# Reshaping a nanobody against a Streptomyces monooxygenase

The target is an antibiotic biosynthesis monooxygenase from Streptomyces.

Target sequence: MQPAAIEVVRFTVDPANTDKLLAEHPRFAAAVRENCEGLRSLKLLRVDERTWIDVAEWETRAHALKAAEALPELPACRPLFALIDEGLSMDVGEIAAQD

Starting nanobody, numbered sequentially along the chain: DVQLVESGGGSVQAGGSLRLSCAASGRISRNKEAAWFRQAPGKEREFVVAISLLFGSPSYADSVKGRFTISVDNAKDTVYLQMNSLKPEDTAVYYCAASKVPTKDESDFDYWGLGTQVTVSS

In silico complex, binder last:
Amino acid sequence: MQPAAIEVVRFTVDPANTDKLLAEHPRFAAAVRENCEGLRSLKLLRVDERTWIDVAEWETRAHALKAAEALPELPACRPLFALIDEGLSMDVGEIAAQD
Amino acid sequence: DVQLVESGGGSVQAGGSLRLSCAASGRISRNKEAAWFRQAPGKEREFVVAISLLFGSPSYADSVKGRFTISVDNAKDTVYLQMNSLKPEDTAVYYCAASKVPTKDESDFDYWGLGTQVTVSS
């Protein structure tokens, strides 16, 4: 049994598109759940005016990596990706401890 | 907009290695996908490898899987293609490309380099 994994993606969006991002993110989450296995939760964090973080928990690291290969090719995800100005970082970590 | 310039092409014997570089004139991370395509004489241009600039996940053509490795250095705005175990059928002009959308479809790539020649002799 593999440990659960957290995926953290940091990116920017033009502040003028904030409302579009917030409207589109639930559609993106629905597309991920429909087309990928193992998503436990997805939270969108606002860091500042233009900087955002998506935090996803996956059943395993393998589920996260498989989704990362599939999502760029899904037409349902394109409207969200079109709002991203710059991808800043992406990390996937296995949960080693939690309270 | 970004301009792409490839380098590192050349001649090598079968079994050899080459490393291609693709230097971007601006922030490569403002694109969603980077890729390498190649075109052999008399053939259509074909997909070699792409990498998601959002997720870092690569996708390889079956013919190069296990032999080629794509990577990105965001600090240098440069995409690399490490080519190992080269075969004569790898002989082609190699093009670097970038797209504002996640894609492997050649027609979705908006920015292209001029290409660098790779020649693999038997």

Every structure and binding outcome here comes from computational prediction, not measurement.

## Candidate 1: K32V and P102I

Problem: The starting nanobody is our template, the design to beat. Its CDR1 Lys32 hydrogen-bonds to the backbone of target Phe81 and Ile84 and rests against Ile84, while its CDR3 Pro102 meets target Pro72. What would you expect K32V with P102I to do to binding, if anything?

Solution: Probably weaken it greatly. No reliable bound structure emerges. Valine's side chain cannot donate lysine's hydrogen bonds, a plausible cause, though either swap could be responsible.

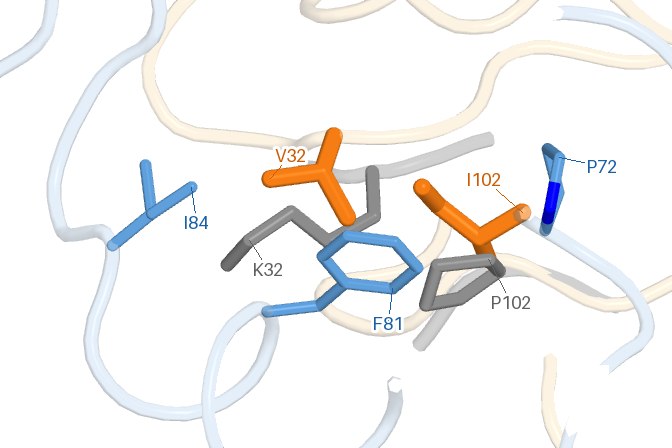
K32V and P102I near target Pro72, Phe81 and Ile84, with old side chains gray, new ones orange and target residues blue. The close-ups each come from a single predicted structure, whose polar contacts are dashed; the text counts only contacts that most of the models share.

## Candidate 2: S29T and L54R

Problem: In CDR1, Ser29 touches and hydrogen-bonds to target Glu86, and pairs backbone to backbone with target Gly87. In CDR2, Leu54 lies against target Phe81 and Ile84. Would S29T with L54R disrupt binding?

Solution: Yes, severe disruption is predicted, with no trustworthy placement of the nanobody. Arginine may bring an unwelcome charge to a greasy patch, or threonine's branch may crowd the backbone pairing.

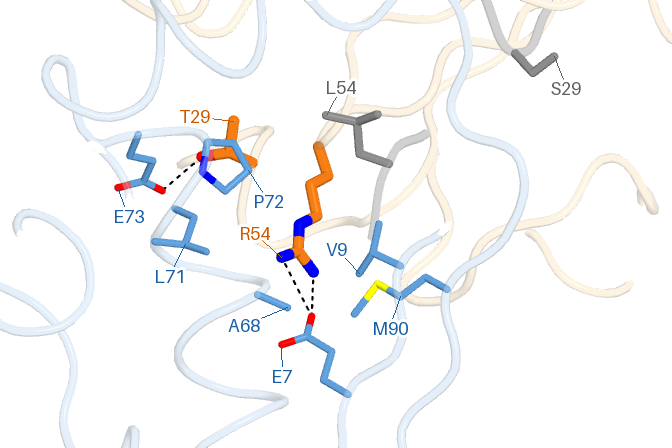
S29T and L54R, with target residues including Glu7, Val9, Leu71 and Met90.

## Candidate 3: L54Q and F55M

Problem: Beside the nanobody's Leu54, which meets target Phe81 and Ile84, Phe55 nestles among target Ala68, Leu71, Pro72, Phe81 and Met90. If we introduce L54Q and F55M, should we expect improvement?

Solution: No, expect a steep decline. The modelled pose becomes uncertain. Glutamine is polar and methionine lacks a rigid ring, so either could loosen this hydrophobic cluster.

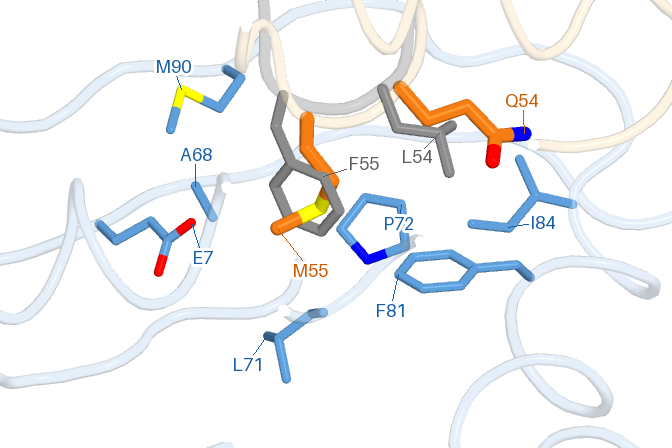
L54Q and F55M, with target residues including Ala68, Leu71, Pro72, Phe81 and Ile84.

## Candidate 4: K32F

Problem: K32F puts an aromatic ring in place of the nanobody lysine that hydrogen-bonds to the backbone of target Phe81 and Ile84. What is the effect on binding?

Solution: Negative, and strongly so in the prediction, which finds no convincing complex. This lone swap shows that position 32 matters. Lysine's amino group probably satisfies exposed backbone carbonyls, which a phenyl ring cannot do.

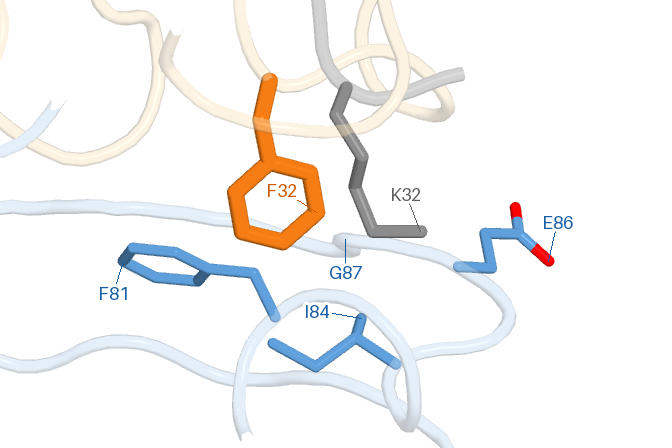
K32F beside target Phe81, Ile84, Glu86 and Gly87.

## Candidate 5: S29G

Problem: S29G removes the nanobody side chain that touches and hydrogen-bonds to target Glu86, next to the backbone pairing with Gly87. How would you expect binding strength to respond?

Solution: It probably rises, and S29G joins the template. Gly29 gives up Glu86 but keeps the bond to Gly87. The nanobody's framework Asn74 gains a hydrogen bond to the backbone of target Leu88, while its Lys32 stops resting against Ile84. Glycine's small size and flexibility may let the loop settle better along the target's strand.

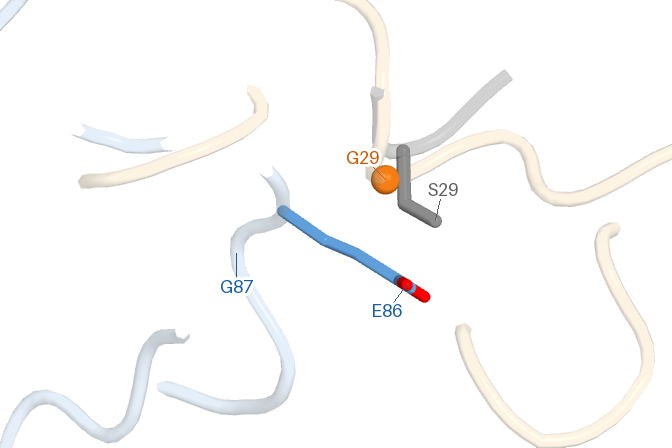
S29G beside target Glu86 and Gly87.

## Candidate 6: N31L

Problem: Asn31 in CDR1 has no lasting contact with the target. Would N31L disrupt binding?

Solution: Yes, predicted binding weakens. Leu31 makes no lasting contact either, so the interface offers no explanation. Asparagine may help shape the loop.

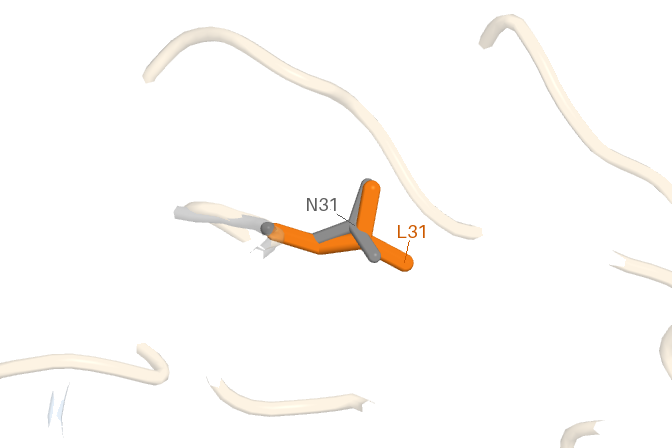
N31L, with no target residue near enough to draw.

## Candidate 7: P102Y and D108E

Problem: In CDR3, Pro102 leans on target Pro72, while Asp108 has no steady partner on the target. Should we expect P102Y with D108E to improve the binder?

Solution: Yes, improvement is expected, and both swaps enter the template. Tyr102 keeps Pro72 and also reaches target Phe81, while Glu108 remains unengaged. The ring's wider reach is the likelier explanation, but this pair cannot assign the credit.

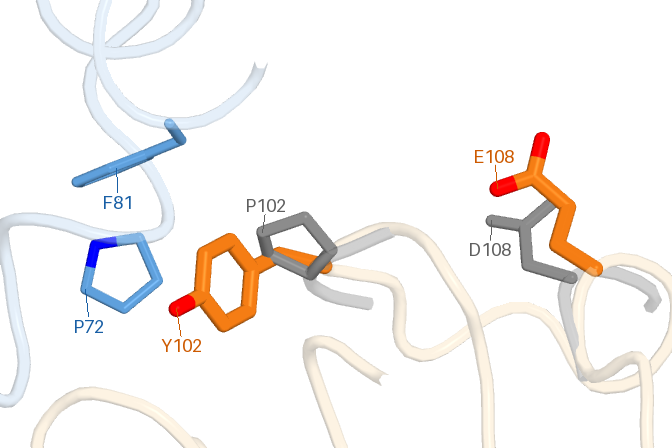
P102Y and D108E, with target Pro72 and Phe81.

## Candidate 8: G29E and L54Y

Problem: The template's Gly29 pairs with the backbone of target Gly87, and its Leu54 now touches target Val9 as well as Phe81 and Ile84. How do G29E and L54Y affect binding?

Solution: Negatively, by a wide predicted margin, leaving no dependable pose. Glutamate could be repelled by target Glu86, and tyrosine could be too bulky for leucine's niche.

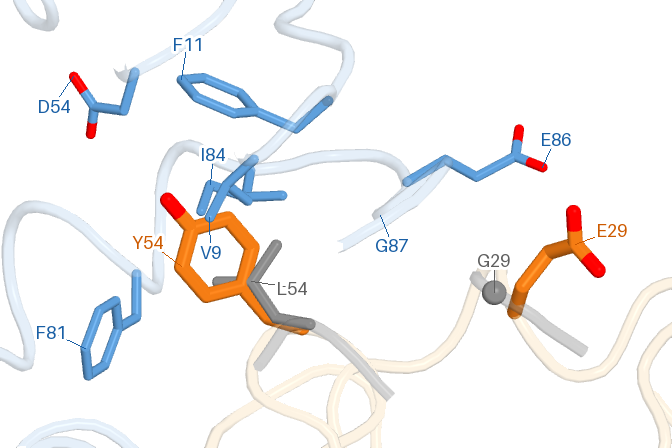
G29E and L54Y, with target residues including Val9, Phe81, Ile84, Glu86 and Gly87.

## Candidate 9: Y102A

Problem: The template's Tyr102 spans target Pro72 and Phe81. What do you expect Y102A to do to binding?

Solution: Probably weaken it. Ala102 still touches Pro72 but falls short of Phe81. Since Glu108 is unchanged, this supports a contribution from the tyrosine itself, presumably through the surface its ring covers.

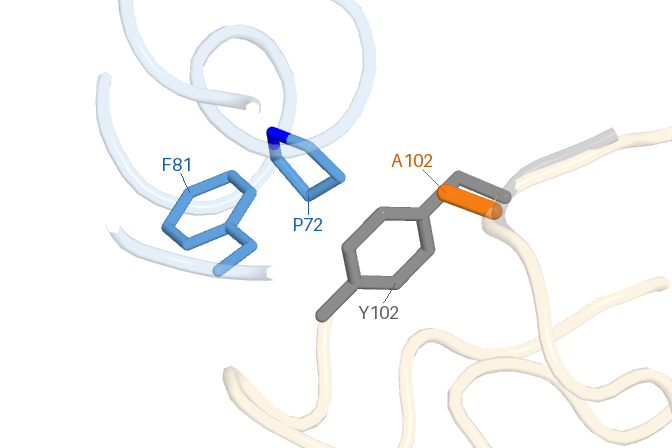
Y102A beside target Pro72 and Phe81.

## Candidate 10: G56Y

Problem: Gly56 in CDR2 only grazes target Met90. Would the much larger side chain of G56Y disrupt binding?

Solution: No, it enhances predicted binding, and the template takes on G56Y. Tyr56 lies against target Ser89 and Met90, and the nanobody's Phe55 gains contact with target Val9. The ring appears to cover strand surface that glycine leaves bare.

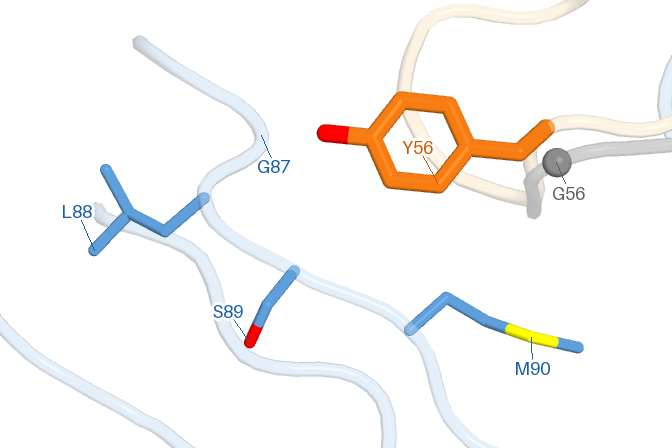
G56Y beside target Gly87, Leu88, Ser89 and Met90.

## Candidate 11: Y102L

Problem: Y102L offers target Pro72 and Phe81 an aliphatic side chain in place of the template's tyrosine. Should we expect a better binder?

Solution: No, expect a large decline. Leu102 touches both residues, but the nanobody's Lys32 loses its hydrogen bond and packing with target Phe81, and its Leu54 loses target Val9. The different shape seems to unsettle neighboring contacts.

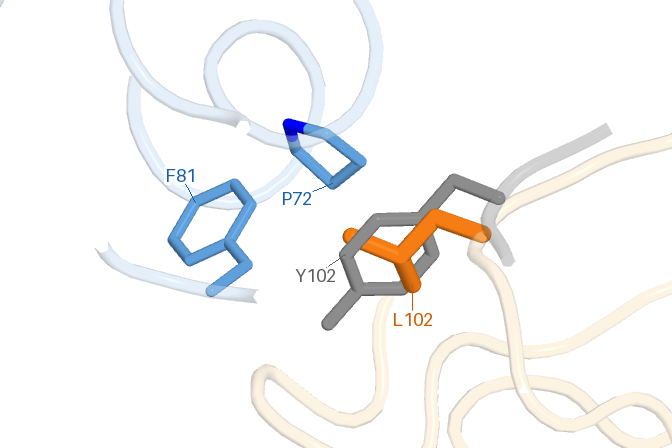
Y102L beside target Pro72 and Phe81.

## Candidate 12: Y102I

Problem: Y102I replaces the nanobody's ring over target Pro72 and Phe81 with a side chain branched close to the backbone. What is the effect on binding?

Solution: Negative, with a large predicted loss. Ile102 keeps the same partners, so contacts alone do not explain it. Isoleucine and leucine both cost more than alanine, suggesting that branched bulk fits poorly where a flat ring fits well.

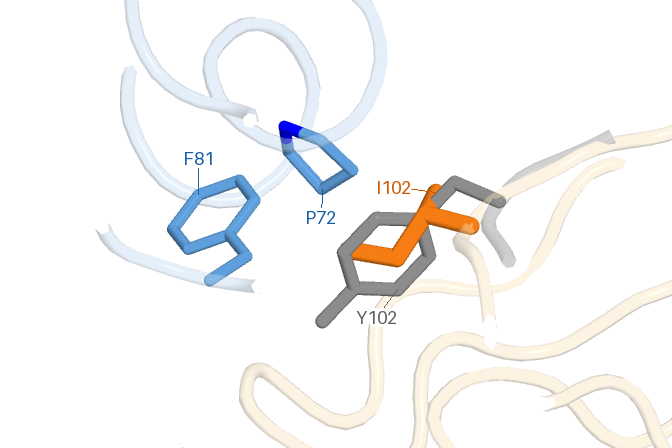
Y102I beside target Pro72 and Phe81.

## Candidate 13: F55Y

Problem: The template's Phe55 sits among target Val9, Ala68, Leu71, Pro72 and Phe81. What would you expect the added hydroxyl of F55Y to do to binding?

Solution: Probably nothing much, so the template keeps phenylalanine. Tyr55 has the same partners. The ring presumably does the work, and the hydroxyl is accommodated without evident benefit.

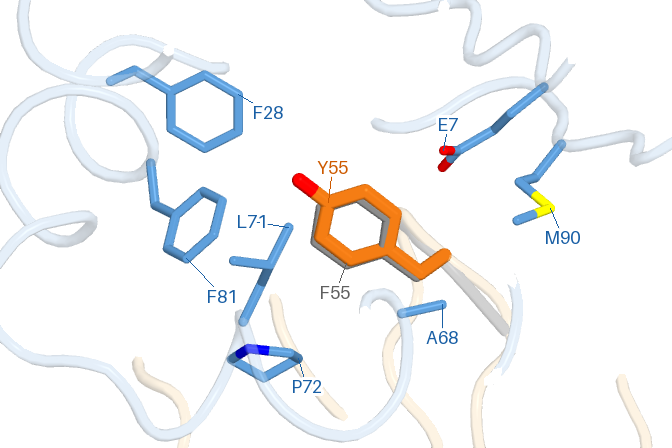
F55Y, with target residues including Ala68, Leu71, Pro72 and Phe81.

## Candidate 14: S52G and L54K

Problem: In CDR2, Ser52 just brushes target Pro72, and Leu54 fits against target Val9, Phe81 and Ile84. Would S52G with L54K disrupt binding?

Solution: Yes, badly, according to the prediction, which yields no credible docking. Lysine brings charge to a nonpolar patch, and glycine may slacken the loop. Every Leu54 replacement so far has accompanied a large loss, though always alongside another swap.

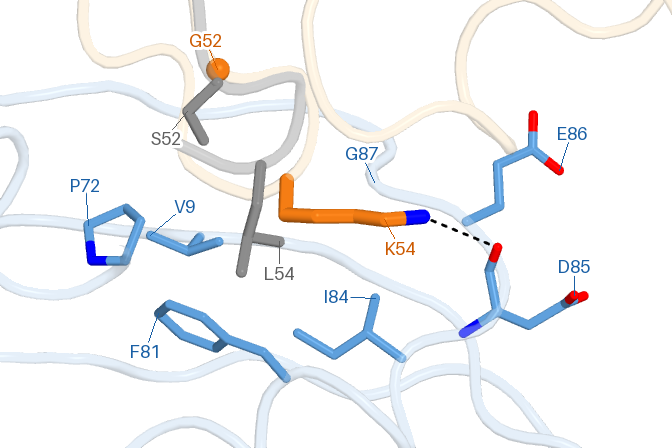
S52G and L54K, with target residues including Val9, Pro72, Phe81 and Ile84.

## Candidate 15: K32I and Y102I

Problem: The template's Lys32 hydrogen-bonds to the backbone of target Phe81 and Ile84 and lies against Phe81, while its Tyr102 covers target Pro72 and Phe81. If we introduce K32I and Y102I, should the binder improve?

Solution: No, expect a sharp decline. Ile32 forfeits the hydrogen bonds and only skims Ile84, and the nanobody's Asn74 loses its bond to target Leu88. Ile102 retains both partners. Y102I is already very costly alone, so the share due to K32I is unclear.

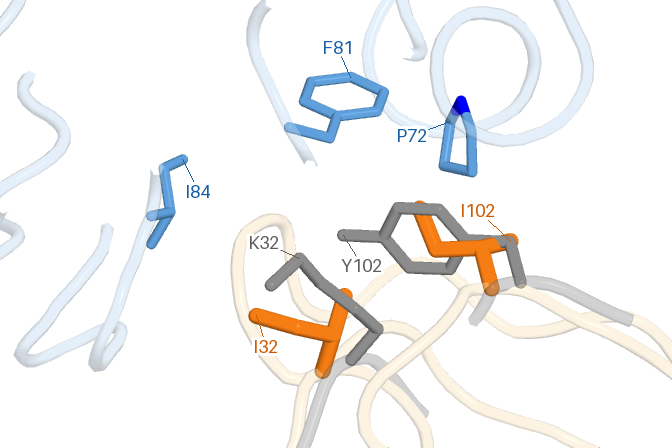
K32I and Y102I near target Pro72, Phe81 and Ile84.

## Candidate 16: L53V

Problem: Leu53 in CDR2 makes only glancing contact with target Gly87. What does L53V do to binding?

Solution: Negative is the prediction, and markedly so. Val53 has no steady target contact, the nanobody's Phe55 loses target Val9, and its Tyr56 loses target Ser89. Leucine probably supports the loop shape that presents those rings.

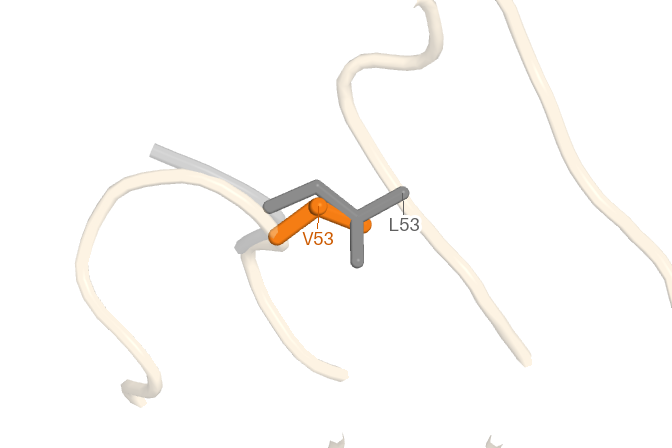
L53V, with no target residue close enough to show.

## What this target wants

The best design is the template from candidate 10, carrying S29G, G56Y, P102Y and D108E. It is predicted to bind far better than the starting nanobody, with a confidently modelled interface.

Final sequence: DVQLVESGGGSVQAGGSLRLSCAASGRIGRNKEAAWFRQAPGKEREFVVAISLLFYSPSYADSVKGRFTISVDNAKDTVYLQMNSLKPEDTAVYYCAASKVYTKDESEFDYWGLGTQVTVSS

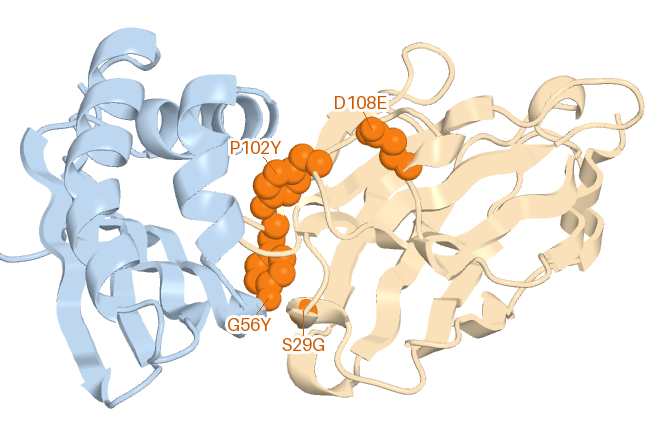
The final complex, with the target pale blue, the nanobody pale orange and side chains that differ from the start as orange spheres.

The predictions favor a hydrophobic center built around target Phe81. On the nanobody, that means Leu54 against target Val9, Phe81 and Ile84, and phenylalanine or tyrosine at 55 reaching toward target Ala68, Leu71 and Pro72. Tyrosine suits position 56, over target Ser89 and Met90, and position 102, over target Pro72 and Phe81.

Around that center, they favor bonds to the target's backbone: from nanobody Lys32 to Phe81 and Ile84, from a small, flexible Gly29 to Gly87, from Ser57 to Ala68, and from Asn74 to Leu88. The nanobody's Arg27, Arg30 and Lys104 form salt bridges with target Glu86, Asp85 and Glu73, respectively, though no swap tests them.

The predictions argue against hydrophobic replacements for the nanobody's Lys32 and against small or branched aliphatic residues at 102. Charged, polar or bulkier residues at 54 also look risky, although that evidence comes only from paired swaps. Finally, they favor keeping the nanobody's Asn31 and Leu53, which hardly meet the target but may hold the binding loops in shape.